Q: The target is the glutamate transport ATP-binding protein GluA: MIKMTGVQKYFGDFHALTDIDLEIPRGQVVVVLGPSGSGKSTLCRTINRLETIEEGTIEIDGKVLPEEGKGLANLRADVGMVFQSFNLFPHLTIKDNVTLAPIKVRKMKKSEAEKLAMSLLERVGIANQADKYPAQLSGGQQQRVAIARALAMNPKIMLFDEPTSALDPEMVNEVLDVMASLAKEGMTMVCVTHEMGFARKAADRVLFMADGLIVEDTEPDSFFTNPKSDRAKDFLGKILAH

The starting design is a 71-residue minibinder: QSFPEKLHQIFIELKHNLQFLEILFPKVAKGLDNGNGEEDKENREMYRVHLSHVIKGFRENVRDLIEDLLQ

This is the structural model for those sequences.
């Protein structure tokens, strides 16, 4: 589903990604861990070309990512993205936020798009809020709506870039449960998160990054019980704190 | 997160939201929508309204980041 070959990324003199080779098969759930500045969010953002690359190639579903233009816009419609900010349109209801892209991009009839939106809002546990506006919802509720909005385009891949980092602790599990449900349904997922419970429960694979490198690439149980690198041991010592 | 990292994230989110608007309203975003029909006028108005909210959100995020720095 996702194949990165020899990928290099620079921000000026800073080498943000170094020699990234990665293949993620269809339906695999990957969690990317690492300290601040490790390149984990940069890696995630290159997959839909929110970040450019200087060298190498990225393939999505067997197709090399095209240069900026209509080919890339079409590919981006197949890749859902969820950030720590919710990015909902505040002047639209929750339901209208979810129906907008199906209507405008897929040319779906309004009645059909509304049925889809209600089904997705039920899947994320927020259907009873469909007629409200984003400002009337908690951060956790808004993030679940953002996931439903991304799902409404029937994406091949879901990218999560620190989706719970801005949430109060009591709201985090609501979002993680939705993500775990997507993982169980066979969604191809790349998740940048510090939520170790999600990584243990839902991930097929853990990528540990440091200094722009993939340092460890292993199963969750192996990573958490027997990390191999000193960088991973230090990272886990700070995060788990017992 | 450092200030440069926080600022970079705000720009990345702006870029994503602008790309989303390009997907929703491709002719308007490219300056190719000059039609006089009601649907054409509605598309231009919807684009304008959504873009206004995207830009307002970006300005607020930058302002909040700068205010945090000055404390």
């Amino acid at each position: 589903m996702i194949k990165m070959t020899g990928v290099q990324k620079y921000f000026g003199d800073f080498h943000a990604l170094t020699d990234i080779d990665l293949e993620i098969p269809r339906g695999q759930v990957v969690v990317v861990l690492g300290p601040s500045g490790s390149g984990k969010s940069t890696l995630c953002r290159t997959i839909n070309r929110l970040e450019t690359i200087e060298e190498g190639t990225i393939e999505i579903d067997g197709k090399v990512l095209p240069e900026e233009g209509k080919g890339l816009a079409n590919l981006r419609a197949d890749v859902g993205m969820v950030f720590q900010s919710f990015n909902l349109f505040p002047h639209l209801t929750i339901k209208d936020n979810v129906t907008l892209a199906p209507i405008k991009v897929r040319k779906m009839k309004k009645s059909e798009a509304e049925k889809l939106a209600m089904s997705l809002l039920e899947r994320v546990g927020i259907a009873n809020q469909a007629d409200k506006y984003p400002a009337q919802l908690s951060g956790g509720q808004q993030q679940r709506v953002a996931i439903a909005r991304a799902l409404a385009m029937n994406p091949k891949i879901m990218l999560f870039d620190e989706p719970t980092s801005a949430l109060d602790p009591e709201m985090v599990n609501e979002v993680l449960d939705v993500m775990a449900s997507l993982a169980k349904e066979g969604m191809t997922m790349v998740c940048v998160t510090h939520e170790m419970g999600f990584a243990r429960k839902a991930a097929d694979r853990v990528l540990f990054m440091a200094d722009g490198l993939i340092v460890e690439d292993t199963e969750p149980d192996s990573f958490f019980t027997n990390p191999k690198s000193d960088r991973a041991k230090d990272f886990l010592g700070k995060i788990l704190a017992h | 997160q450092s200030f440069p990292e926080k600022l970079h994230q705000i720009f990345i989110e702006l870029k994503h939201n602008l790309q989303f608007l390009e997907i929703l309203f491709p002719k308007v975003a490219k300056g190719l929508d000059n039609g006089n029909g009601e649907e054409d006028k509605e598309n231009r108005e919807m684009y304008r309204v959504h873009l206004s909210h995207v830009i307002k959100g970006f300005r607020e995020n930058v302002r909040d980041l700068i205010e945090d720095l000055l404390q």

How does it sit?

A: The structures and binding effects here are all computed, not measured. The binder's first helix runs from the target's Ser36, across Leu50, Met81 and Phe83, to a patch formed by Phe89, Leu100, Ala101 and Lys104. Its third helix covers the target loop around Pro90 and His91. The best design so far serves as the template for each new one.

Q: What does I12D+E13S do?

A: In the first helix, Ile12 rests against the target's Arg45, Leu50, Glu51 and Phe83, while Glu13 touches Phe83 and hydrogen-bonds to Ser85. The pair is predicted to impair binding. Asp12 forms a salt bridge with Arg45, and Ser13 meets target Phe86. Lost hydrophobic packing and repulsion between Asp12 and Glu51 may outweigh those gains.

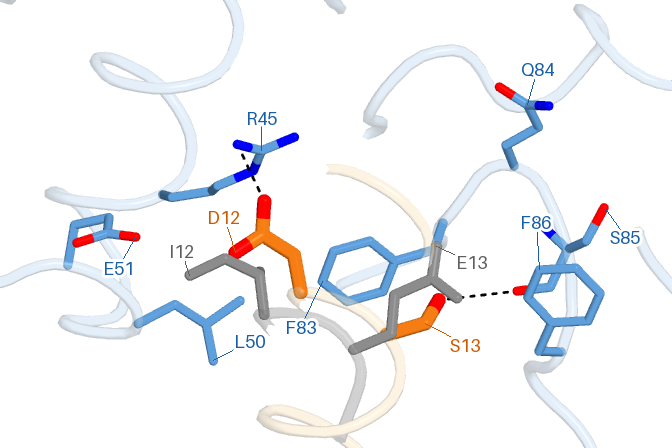
I12D+E13S near target Arg45, Glu51 and Ser85, with old side chains gray, new ones orange and target residues blue. In every panel, a dashed line is a polar contact in that particular model; some don't hold up in repeat predictions, and the text doesn't count them.

Q: And N17R+L24K?

A: Asn17 hydrogen-bonds to target Asn87, and Leu24, at the end of the first helix, lies against target Leu100, Ala101 and Lys104. This design is predicted to diminish binding sharply. No reliable pose emerges, though a lysine plausibly suits neither a hydrophobic patch nor the positive Lys104.

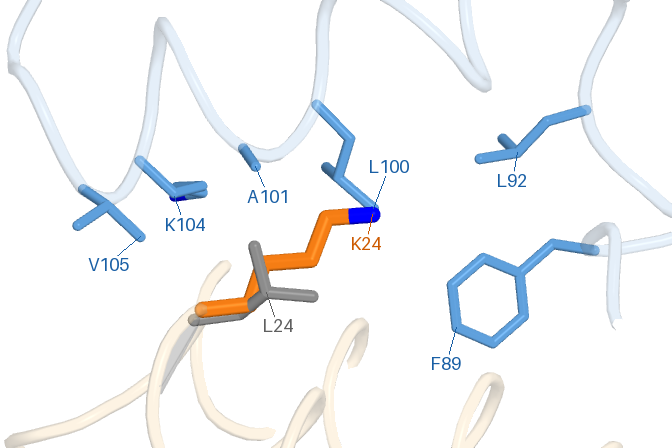
L24K drawn on the template's pose, beside target Leu100, Ala101 and Lys104.

Q: What about H8N+F20L?

A: His8 touches target Phe11 and hydrogen-bonds to Glu51, while Phe20 contacts target Phe89 and Ala101. The substitutions are predicted to be harmful. Asn8 only grazes target Arg45, and Leu20 hardly reaches Phe89 and Arg149, so both may be too small for their sites.

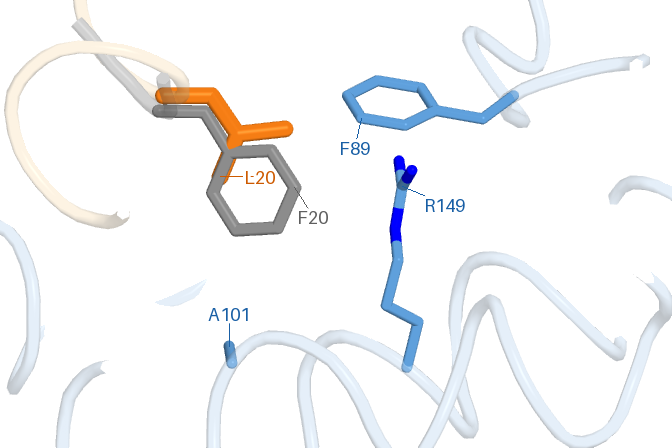
F20L with target Phe89, Ala101 and Arg149.

Q: How does I12V+K15Y+F25R fare?

A: Ile12 and Lys15 both lean on target Leu50, with Lys15 also bonding to its backbone. Phe25, in a binder loop, touches target Lys104. Binding is predicted to be severely impaired. The model cannot place this binder with confidence, so there are no contacts to show which substitution is responsible.

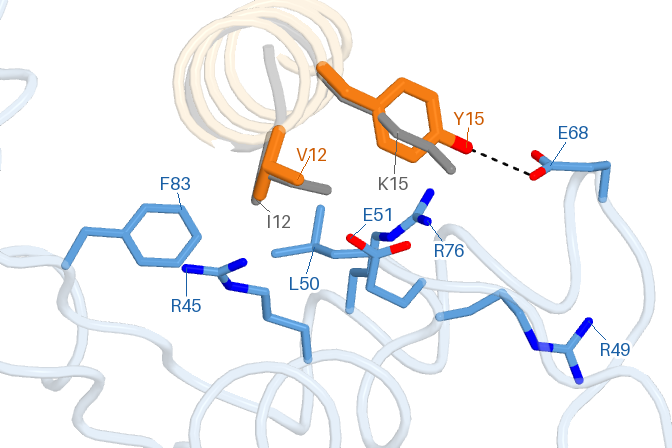
I12V+K15Y near target Arg45, Leu50, Glu51 and Arg76.

Q: What happens with F20N+N43Y?

A: Phe20 sits on target Phe89 and Ala101, and Asn43, in the third helix, hydrogen-bonds to target Lys104. The combination is predicted to diminish binding. Neither new side chain keeps a steady contact. As with leucine at position 20, losing the aromatic ring probably leaves a hydrophobic surface poorly covered.

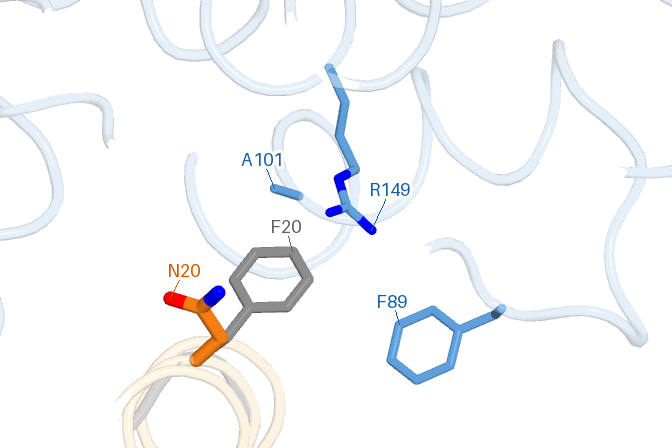
F20N with target Phe89, Ala101 and Arg149.

Q: And H16W+I23L+H53Y?

A: His16 lies over the target's Leu50, Met81 and Phe83, and Ile23 touches its Val105. His53 rests on target Pro90 and His91, hydrogen-bonding to the latter. Together these substitutions are predicted to improve binding, and the design becomes the template.

Trp16 meets the same residues with a larger, more hydrophobic ring. Leu23 adds target Ala77, and Tyr53 keeps the loop packing without the hydrogen bond. Binder Glu13 also gains a bond to target Asn87. Fuller coverage of nonpolar surface is a likely reason, though no single substitution can take the credit.

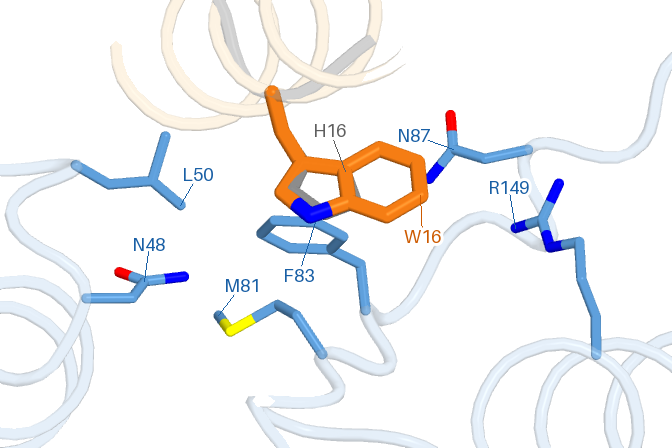
H16W against target Leu50, Met81 and Phe83.

Q: What does I12K+Q19D do to this template?

A: Ile12 nestles by target Leu50 and Phe83, and Gln19 hydrogen-bonds to target Arg76. The pair is predicted to be very harmful. That is despite new salt bridges from Lys12 to target Glu51 and from Asp19 to Arg76. Binder Lys15 loses its bond to the Leu50 backbone and sits near the similarly charged Arg76. The bridges may not repay that disruption and the cost of stripping water from the new charges.

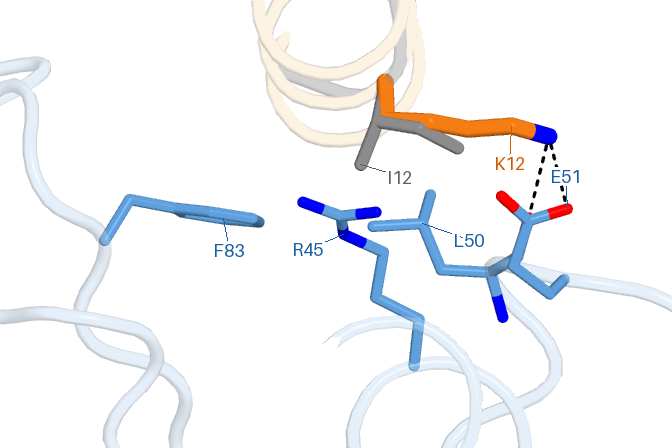
I12K among target Arg45, Leu50, Glu51 and Phe83.

Q: What about Q9E+L24W?

A: Gln9 hydrogen-bonds to target Arg45, while Leu24 contacts target Leu100, Ala101 and Lys104. This design is predicted to impair binding. Glu9 makes a salt bridge with Arg45, and Trp24 trades Lys104 for target Phe89 and Arg149. Binder Glu5 and Glu13 lose hydrogen bonds, perhaps because the bulky indole shifts the helix.

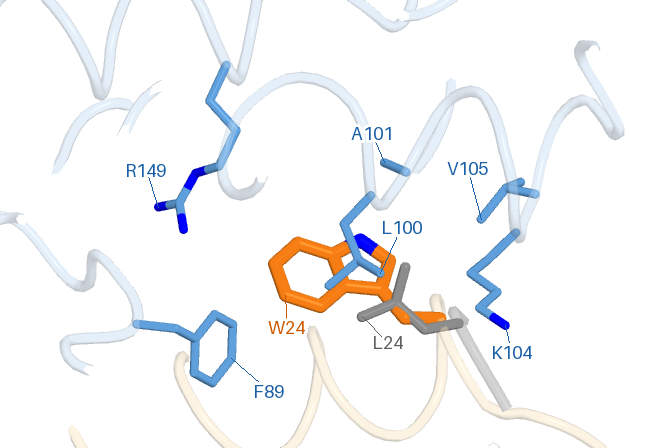
L24W near target Phe89, Leu100, Lys104 and Arg149.

Q: How about E5K+W16L?

A: Glu5 hydrogen-bonds to target Ser36 and the Gly37 backbone, and Trp16 covers target Leu50, Met81 and Phe83. Binding is predicted to diminish. Lys5 keeps only the Ser36 bond, and binder Glu13 and Asn17 lose their bonds to target Asn87. Leu16 has the same partners as tryptophan but probably fills the site less fully.

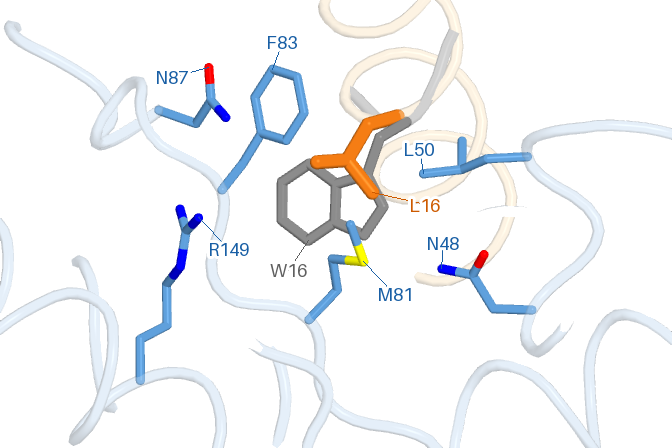
W16L with target Leu50, Met81, Phe83 and Asn87.

Q: And N17L+N43L?

A: These asparagines hydrogen-bond to target Asn87 and Lys104, respectively. Replacing them is predicted to be harmless, leaving binding about the same, and the template stays. Leu17 still leans on Asn87, Leu43 just brushes Lys104, and Trp16 picks up target Arg149. The two hydrogen bonds seem dispensable, unless the new packing offsets their loss.

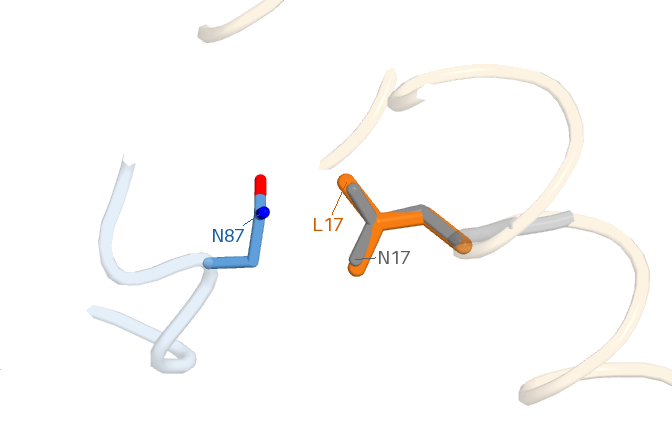
N17L beside target Asn87.

Q: What comes of W16F+L24P?

A: Trp16 occupies the target's Met81 patch, and Leu24 its Leu100 patch. The substitutions are predicted to impair binding greatly. Phe16 keeps tryptophan's partners, but Pro24 leaves Leu100 and Ala101, touching only target Lys104 and Val105. Proline cannot donate a backbone hydrogen bond and may distort the helix, which would fit the loss of Glu5's bonds at the other end.

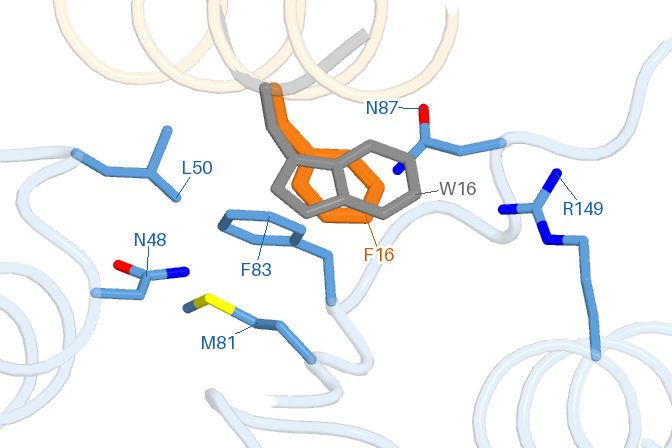
W16F against target Leu50, Met81 and Phe83.

Q: What about W16L+L24G+V54E?

A: Trp16 and Leu24 cover those same two patches, and Val54, in the third helix, touches target Phe89. The trio is predicted to be highly harmful. With no dependable pose, the reason is conjecture: two side chains shrink, glycine tends to loosen helices, and a charge replaces a nonpolar contact.

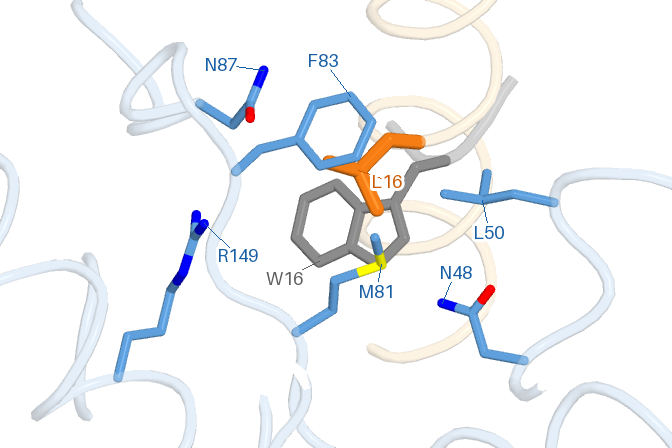
W16L near target Leu50, Met81 and Phe83.

Q: How does H8Y+W16Y+Q19F turn out?

A: His8 contacts target Phe11 and Glu51, Trp16 the Met81 patch, and Gln19 target Arg76. This design is predicted to diminish binding. Both tyrosines retain their predecessors' partners, while Phe19 lies against target Leu50 and Arg76 without a hydrogen bond. Losing that bond, or the larger ring at position 16, could matter, but the contacts do not settle it.

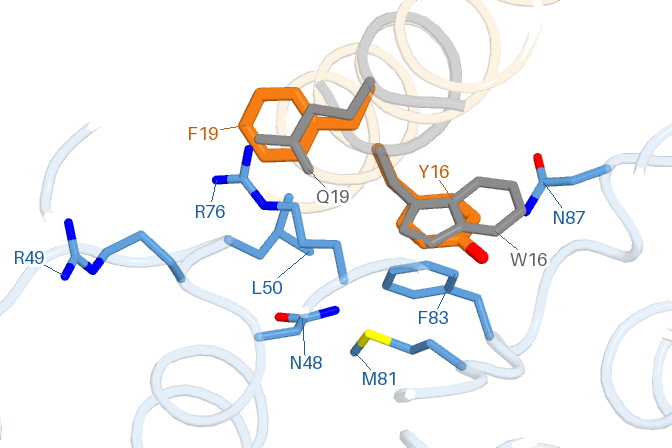
W16Y+Q19F with target Leu50, Arg76, Met81 and Phe83.

Q: And L24F+Y53A?

A: Leu24 meets target Leu100, Ala101 and Lys104, and Tyr53 covers target Pro90 and His91. The pair is predicted to be harmful. Phe24 adds target Phe89 and Val105, but Ala53 no longer reaches His91, and binder Leu23 loses target Ala77 and Val105. The rigid ring may displace its neighbor, or alanine may leave too much of the loop uncovered.

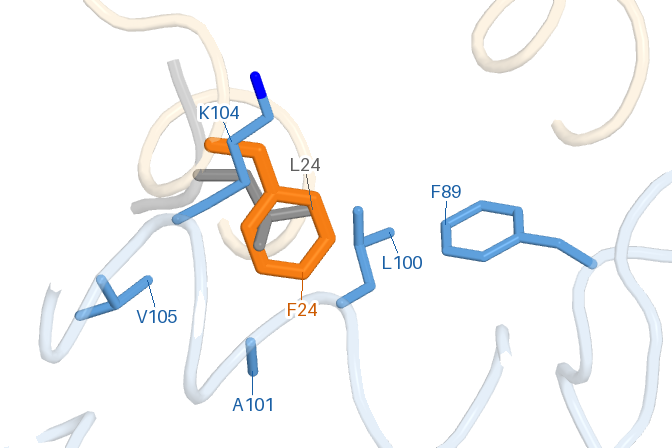
L24F among target Phe89, Leu100, Ala101, Lys104 and Val105.

Q: What does L24M+M46E do?

A: Leu24 sits on target Leu100, Ala101 and Lys104, while Met46, in the third helix, only skims Lys104. These substitutions are predicted to boost binding, and both are carried forward. Met24 extends to target Phe89 and Val105, and Glu46 forms a salt bridge with Lys104. Flexible methionine may fill the patch without crowding, while glutamate turns a marginal contact into a charge pair. Their contributions cannot be separated.

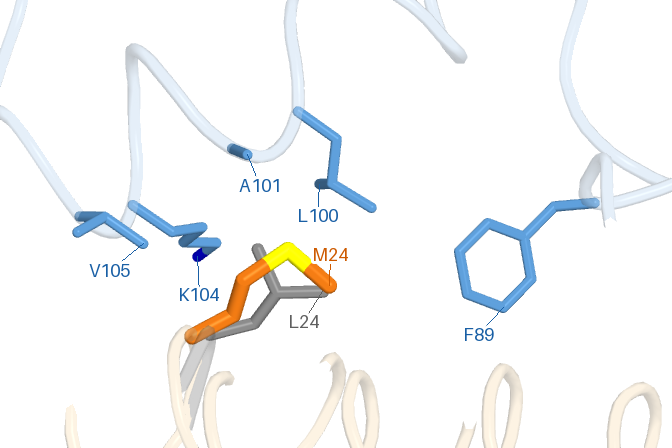
L24M among target Phe89, Leu100, Ala101, Lys104 and Val105.

Q: Which design is best overall?

A: The one carrying H16W+I23L+L24M+M46E+H53Y. Together these are predicted to improve binding greatly over the start, with a confidently modelled interface. Its sequence is: QSFPEKLHQIFIELKWNLQFLELMFPKVAKGLDNGNGEEDKENREEYRVHLSYVIKGFRENVRDLIEDLLQ

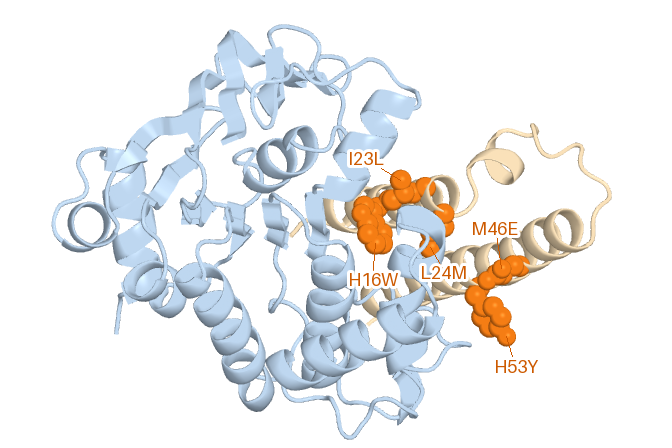
The final complex, with the target pale blue, the binder pale orange and the side chains that differ from the start as orange spheres.

Q: What does this target want from a binder?

A: The predictions favor a hydrophobic stripe along the first helix. Ile12 lies beside target Leu50, Trp16 covers Leu50, Met81 and Phe83, and Phe20 meets Phe89 and Ala101. Binder Leu23 and a flexible Met24 continue the stripe toward the target's Leu100 and Val105. On the third helix, they favor His50 and Tyr53 against the target's His91 loop, a nonpolar Val54 by its Phe89, and an acidic residue at 46 facing its Lys104.

Around this core, the favored design keeps hydrogen bonds from binder Glu5, His8, Gln9, Glu13, Lys15 and Gln19, whereas positions 17 and 43 tolerate leucine. The predictions disfavor designs with either charge at 12, smaller replacements for Trp16, Phe20 or Tyr53, or lysine, proline, glycine or a bulky aromatic at 24. Because the substitutions come in groups, each preference is an inference. Overall, a new salt bridge is expected to help only when the surrounding packing and hydrogen bonds largely survive.